Biochemist: The target is a DUF2513 domain-containing protein from Comamonadaceae.

Target sequence: MKRDMDLIRDILFWMEEHEADFPKIPEKSEREIGYHCYLLADAGLIEAAKSTPFEETIPQAIPISLTSRGHDFIDSARSKTVWSTVKSKVATTTGGVSIAIMTELLKEELKRRLGLSGS

Starting minibinder sequence: SNQETFEKIRATVAEADAYVSSVDDGKFRELGYALIDALNRDMRLFERVAAASDGSPAAEAKLRKINNFLEFILRKLLDFIAAYQARMRQ

Predicted structure:
């Protein structure tokens, strides 16, 4: 199953606004959401409970809470313009990047906009 | 009521915990305990919210949401146990 960075962002925003609930994201299956929660937990952005069904080959998790790193990612990813800019750079340069690299790119773009916007 | 639902959930979690603990299969226990730990964490959340509740409709709605999530996690645990039991009968 392919990593979807928009879904990662949507899950994190859902978790920021909802406590004790499994994310409900349009046109995304429970299996897709569970896989991305597993990836987010592996990257240290959330705490989650592994929930891979017994014979399932795709790892899955149930999200529990945001970590400090997860909150930092959300703050960096909040601007749709910054998000779209970084996503576009990633798409034109490579087929994808890790969550950790995406975080760094978001931070760099934010700094660039603050420093390069003619201040 | 939300408290009655919660007590039923707690009792079911205790039964599932006893079963998971009894099985001599480390991989099964590891995965079962991950879900049980999540249930315990959110049961503590229910208790904190219930203790702070003013009895308002908003407070009751919040407790219902926590119970719904507890039931979701518990369903995952029970389905996990059932699938394991079915495999062991083959």
């Amino acid at each position: 199953m392919k990593r979807d960075m928009d879904l990662i962002r949507d899950i994190l925003f859902w978790m920021e606004e909802h406590e004790a609930d499994f994310p409900k994201i349009p046109e995304k299956s429970e299996r897709e959401i569970g896989y991305h929660c597993y990836l987010l937990a592996d990257a240290g952005l959330i705490e989650a409970a592994k929930s891979t069904p017994f014979e399932e080959t795709i790892p899955q998790a149930i999200p529990i809470s945001l970590t400090s790193r997860g909150h930092d990612f959300i703050d960096s990813a909040r601007s749709k313009t910054v998000w779209s800019t970084v996503k576009s750079k990633v798409a034109t340069t490579t087929g994808g990047v890790s969550i950790a690299i995406m975080t760094e790119l978001l931070k760099e773009e934010l700094k660039r906009r603050l420093g390069l916007s003619g201040s | 009521s939300n408290q009655e639902t919660f007590e039923k959930i707690r009792a079911t979690v205790a039964e599932a915990d006893a079963y998971v603990s009894s099985v001599d299969d480390g991989k099964f226990r590891e995965l079962g305990y991950a879900l049980i730990d999540a249930l315990n964490r959110d049961m503590r959340l229910f208790e904190r919210v219930a203790a702070a509740s003013d009895g308002s409709p908003a407070a009751e709605a919040k407790l219902r949401k926590i119970n719904n999530f507890l039931e979701f996690i518990l369903r995952k645990l029970l389905d996990f146990i059932a699938a394991y039991q079915a495999r062991m009968r083959q």

All structures and binding outcomes here are computed predictions, with no measurements behind them.

Does F69E/F80V undermine what the starting design already does well?

Structural biologist: Yes, predicted binding is far weaker. Binder F69 in helix 3 lies against target A20, D21, F22 and I62, and binder F80 against target F54. The variant has no reliable placement. Glutamate probably suits a partly greasy, partly acidic patch poorly, and valine offers less surface than a ring, but their effects aren't separated. The start remains the working design.

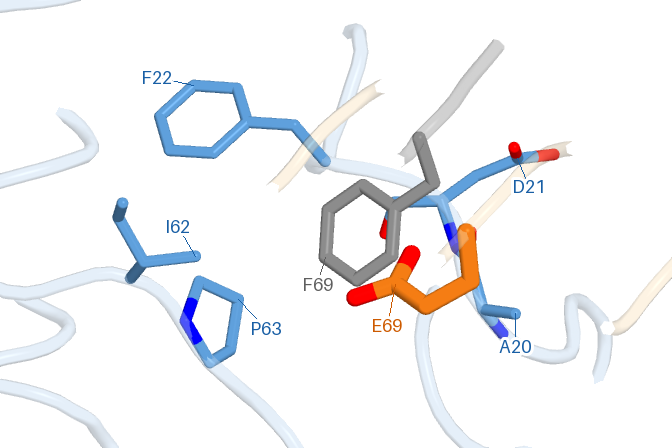
Binder F69E is shown near target A20, D21, F22 and I62, with the old side chain gray, the new one orange and target residues blue. Each close-up shows one of several predicted models, with close polar atoms joined by dashes; a bond that most other predictions lack is treated as absent in the text.

Biochemist: What does L31E/A38W do to binding?

Structural biologist: It greatly weakens predicted binding and is dropped. In helix 2, binder L31 grazes target K50, and binder A38 grazes target A49 and I64. No dependable complex emerges afterward. Tryptophan may be too bulky for the alanine's space, though the new charge could also contribute.

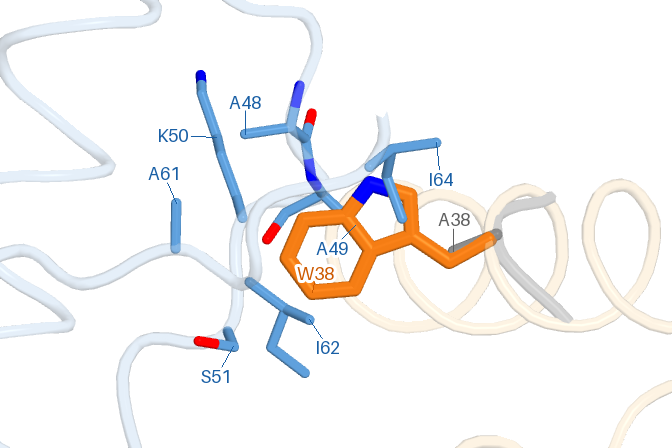
Binder A38W, overlaid on the earlier pose, is shown near target A49, I62 and I64.

Biochemist: Would you expect L31K/L35K to loosen the binder's hold?

Structural biologist: Yes, the modelled hold loosens sharply, so we keep both leucines. Binder L35 rests on target S51, and binder L31 sits near target K50. The variant's position is uncertain, but the lysines might sacrifice that packing while bringing like charges close to the target's lysine.

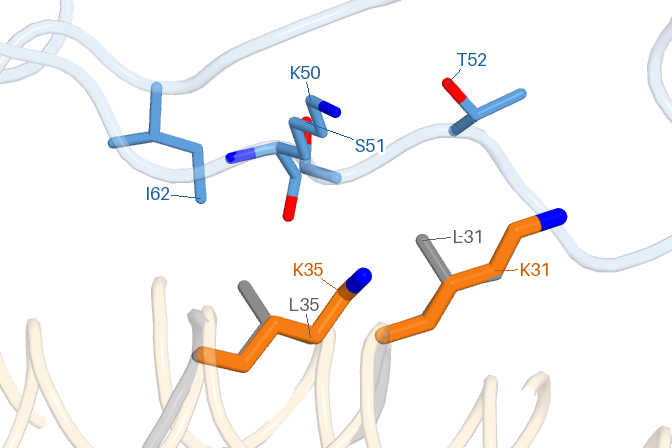
Binder L31K/L35K, overlaid on the earlier pose, is shown near target K50, S51 and T52.

Biochemist: In which direction does I66M/F72L push binding?

Structural biologist: Downward in the prediction, so it isn't kept. Binder I66 only brushes target A20, whereas binder F72 fits against target F22, E30 and I62. Losing that ring is a plausible cause, but the new contacts can't be read reliably, and methionine may share the blame.

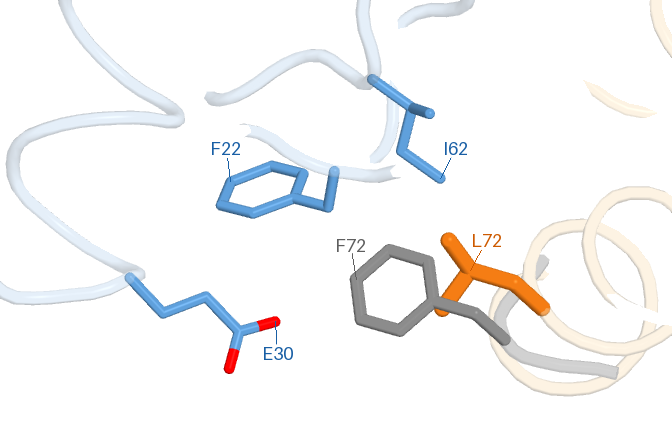
Binder F72L is shown with target F22, E30 and I62.

Biochemist: Does L35E/A38E undermine the working design?

Structural biologist: Yes, computed binding falls, and the pair is set aside. Binder L35 meets target S51, and binder A38 lies at the edge of target A49 and I64. The variant doesn't settle into a convincing arrangement. I suspect that this uncharged surface offers glutamates too little in return for the water they must shed.

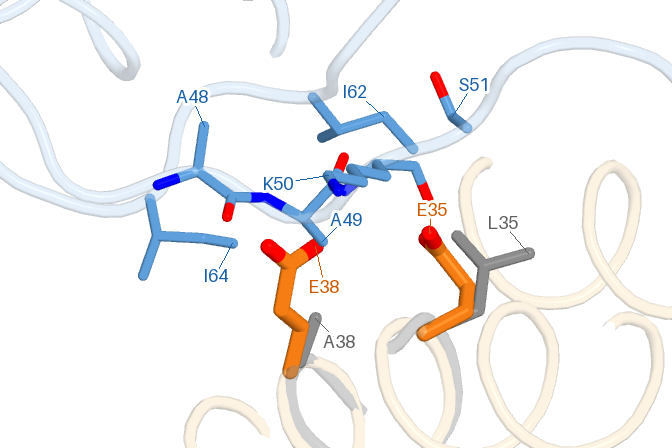
Binder L35E/A38E, overlaid on the earlier pose, is shown near target A49, S51 and I64.

Biochemist: What does R41S/F72L do to binding?

Structural biologist: It weakens predicted binding, so we stay with the start. Binder R41 lies along target I64, and binder F72 against target F22, E30 and I62. Both replacements are smaller and may cover less surface, although their contacts are uncertain. F72L has now appeared in two weaker variants, neither of which isolates it.

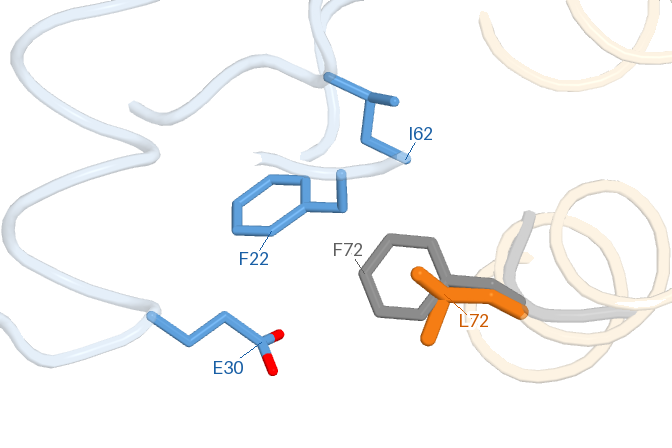
Binder F72L, overlaid on the earlier pose, is shown with target F22, E30 and I62.

Biochemist: Would you expect K62R/R87K to loosen the hold?

Structural biologist: No, the predicted hold tightens, and this becomes the working design. Binder K62 hardly reaches target E19, but arginine, with its longer reach and broad charged tip, forms a salt bridge there. At binder position 87, lysine preserves the packing against target F54 and E55 and the salt bridge to E55. The added bridge is a tempting explanation, but this round can't divide the credit.

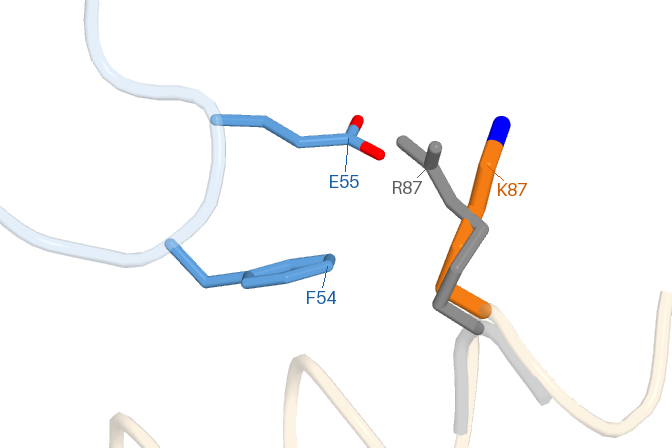
Binder R87K is shown with target F54 and E55.

Biochemist: In which direction does L45P/A83L push binding?

Structural biologist: Steeply downward, as modelled, so neither is kept. Binder L45 lightly touches target A20, and binder A83 sits against target F54. The variant can't be placed with confidence. Proline lacks a backbone hydrogen-bond donor and may distort helix 2, while leucine may crowd the target's ring.

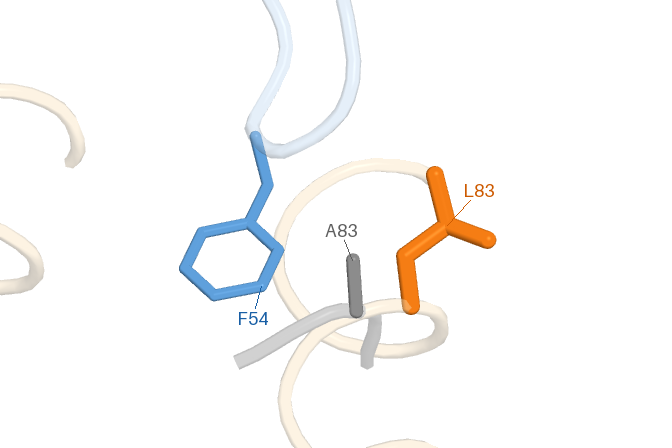
Binder A83L is shown with target F54.

Biochemist: Does K87H undermine what the working design does well?

Structural biologist: No, it keeps pace in the prediction, and binder K87 stays. Histidine still leans on target F54 but gives up the packing and salt bridge with target E55. Since this substitution comes alone, it suggests that the bridge is dispensable, perhaps because water competes well for those charges.

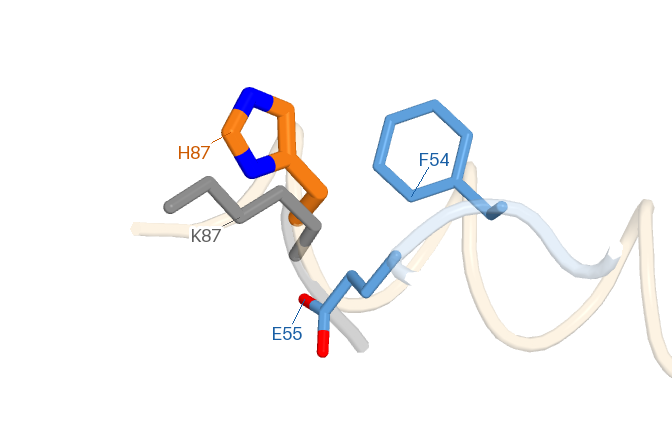
Binder K87H is shown with target F54 and E55.

Biochemist: What does L31N/F80Y do to binding?

Structural biologist: It greatly strengthens predicted binding, and both substitutions join the working design. Binder F80 contacts target F54, while tyrosine covers target P53 as well. Binder N31 remains in light contact with target K50 and loses the leucine's faint touch on target T52. Aromatic rings often nestle well against proline, so the wider coverage may help, as might a small, neutral polar residue at the interface's edge.

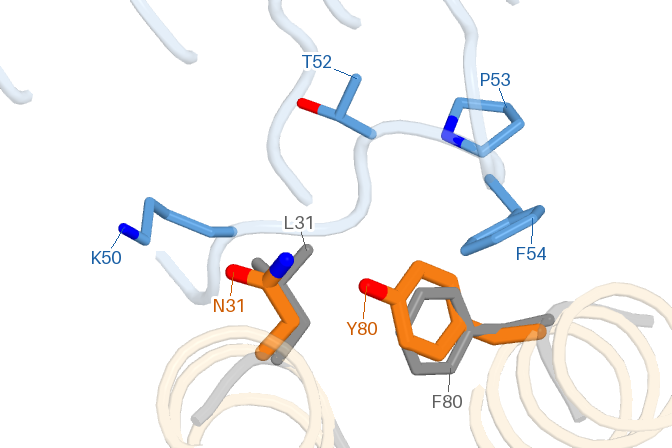
Binder L31N/F80Y is shown with target K50, T52, P53 and F54.

Biochemist: Would you expect I73V/K76R to loosen the hold?

Structural biologist: Yes, the computed hold is much looser, so the pair is discarded. Binder V73 still meets target I62, and binder R76 keeps the salt bridge to target E30 while adding contact with I62. Elsewhere, however, binder F69 loses its packing with target F22, binder F72 with target E30, and binder K87 with target E55. These conservative substitutions may together shift how helix 3 sits.

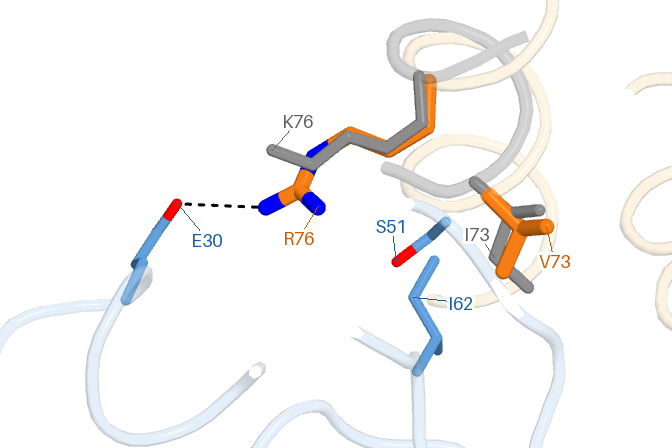
Binder I73V/K76R is shown with target E30, S51 and I62.

Biochemist: In which direction does A34I/K65Q push binding?

Structural biologist: Far downward in the prediction, so it isn't carried forward. Binder A34 only skims target A49 and K50, whereas isoleucine settles against A49. Binder K65 grazes target A20, whereas glutamine hydrogen-bonds to the backbone of target E19 and A20 and rests on D21. Binder L45 and R62 also gain interactions with target E19. The contacts don't explain the decline.

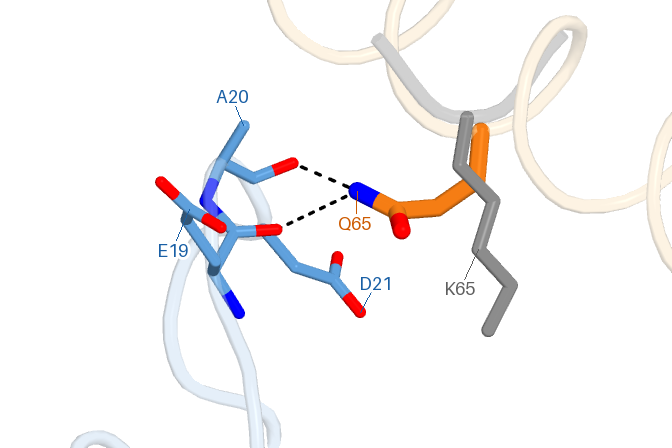
Binder K65Q is shown with target E19, A20 and D21.

Biochemist: Does K76H/Y84F undermine the working design?

Structural biologist: No, predicted binding keeps pace, and the working design is unchanged. Binder H76 trades the salt bridge to target E30 for a hydrogen bond and adds packing with target I62. Binder F84 meets target F54 as tyrosine does, though binder K87 loses its packing with target E55. The tyrosine hydroxyl seems unnecessary, unless opposing effects cancel.

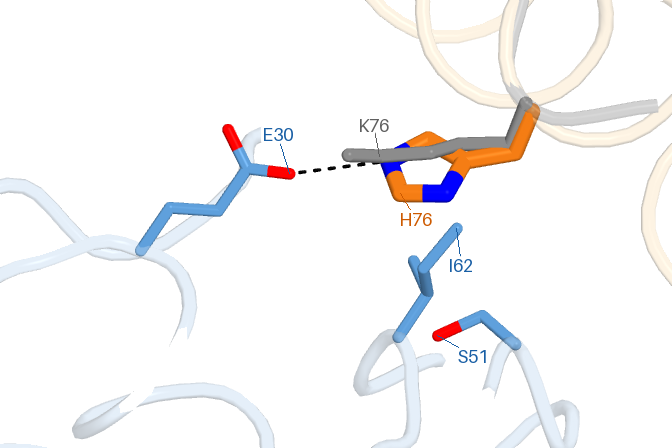
Binder K76H is shown with target E30, S51 and I62.

Biochemist: What does R41Y/A83G do to binding?

Structural biologist: Nothing notable; modelled binding holds steady, and neither is adopted. Binder Y41 takes over the arginine's contact with target I64, while binder G83 scarcely reaches target F54, where alanine sits closely. Binder A38 gains packing with target I64, but binder Y80 loses it with target P53, and binder K87 with target E55. The gains and losses may balance.

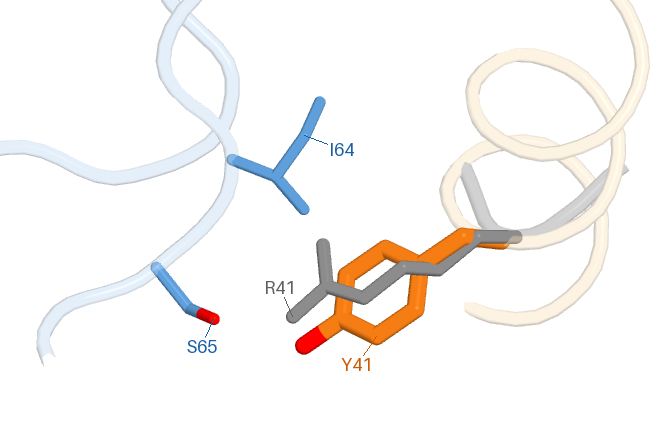
Binder R41Y is shown with target I64 and S65.

Biochemist: Would you expect D42I to loosen the hold?

Structural biologist: No, it tightens the predicted hold and enters the working design. Binder D42 has no consistent target contact, and isoleucine only brushes target I64. Around it, though, binder R41 gains a salt bridge to target E47, binder F69 reaches target I64, and binder K76 meets target I62. Removing the aspartate may free the neighbouring arginine to pair with the target, while making the surroundings friendlier to nonpolar packing.

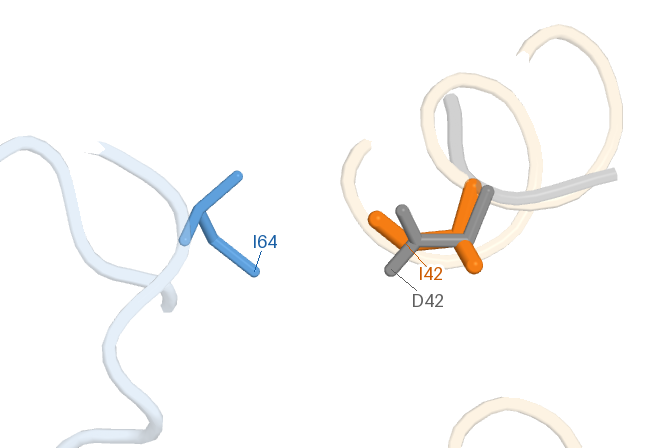
Binder D42I is shown with target I64.

Biochemist: In which direction does R62K push binding?

Structural biologist: Nowhere; predicted binding stays put, and we retain binder R62. Going back to lysine reduces the salt bridge with target E19 to a glancing contact. That bridge therefore seems to add little in this design, which cautions against crediting it with the earlier gain from K62R/R87K.

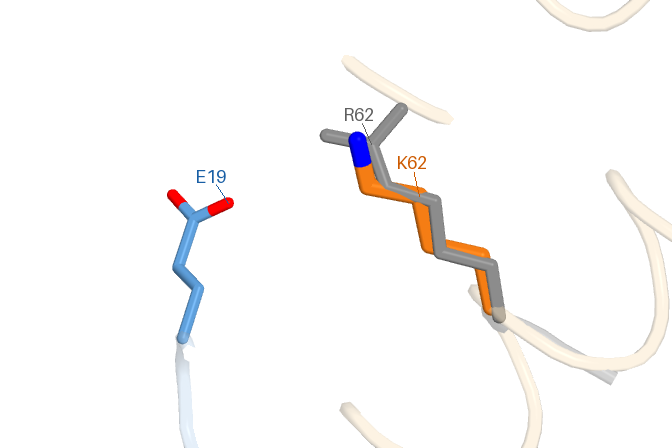
Binder R62K is shown with target E19.

Biochemist: Does I66F/Y80H undermine what the working design does well?

Structural biologist: Yes, computed binding weakens, so the pair is left out. Binder F66 presses against target E19 and A20, which isoleucine merely grazes. Binder H80, however, keeps only a faint touch on target F54, where tyrosine covers P53 and F54. The smaller, more polar ring may lose more than the phenylalanine adds, though either substitution could be harmful.

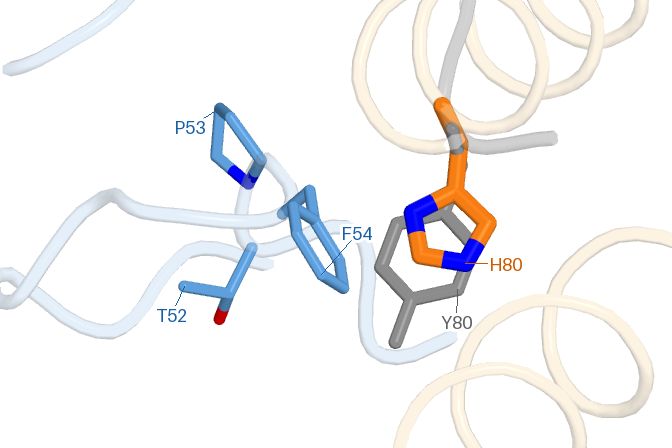
Binder Y80H is shown with target T52, P53 and F54.

Biochemist: Which design ranks best overall?

Structural biologist: The one carrying L31N/D42I/K62R/F80Y/R87K. It is predicted to bind far better than the start, with a confidently modelled interface. In that complex, binder N31 also hydrogen-bonds to target K50, and binder R41 to target S65.

Final sequence: SNQETFEKIRATVAEADAYVSSVDDGKFRENGYALIDALNRIMRLFERVAAASDGSPAAEARLRKINNFLEFILRKLLDYIAAYQAKMRQ

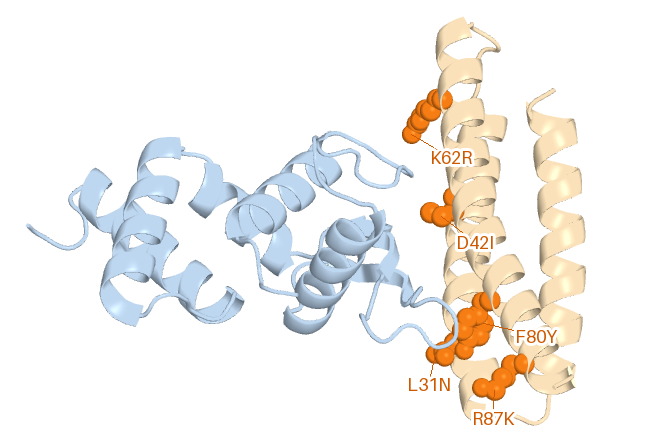
The whole final complex is shown with the target pale blue, the binder pale orange and side chains that differ from the start as orange spheres.

Biochemist: What does this target want from a binder?

Structural biologist: The predictions favor an aromatic-rich face on helix 3 that spans two patches. At one, binder F69, F72 and I73 gather around target I62, with the rings also meeting target F22. At the other, binder Y80, A83, Y84 and K87 surround target F54. Tyrosine at binder position 80 extends that cover to target P53, position 83 seems best kept small, and either tyrosine or phenylalanine appears acceptable at 84.

On the binder's helix 2, they favor neutral asparagine at 31, leucine at 35, a small residue at 38, a side chain at 41 large enough to cover target I64, and isoleucine over aspartate at 42, the only gain traced to a single substitution. Binder R62, K76 and K87 complement target E19, E30 and E55 respectively, although variants lacking any one of those salt bridges keep pace.

They disfavor variants that put charges at binder positions 31, 35, 38 or 69, shrink the rings at 72 or 80, add bulk at 38 or 83, or place proline in helix 2. Those warnings all come from paired substitutions, so individual blame remains an inference. I73V/K76R and A34I/K65Q are also disfavored: neither conservative chemistry nor extra contacts guarantee stronger predicted binding.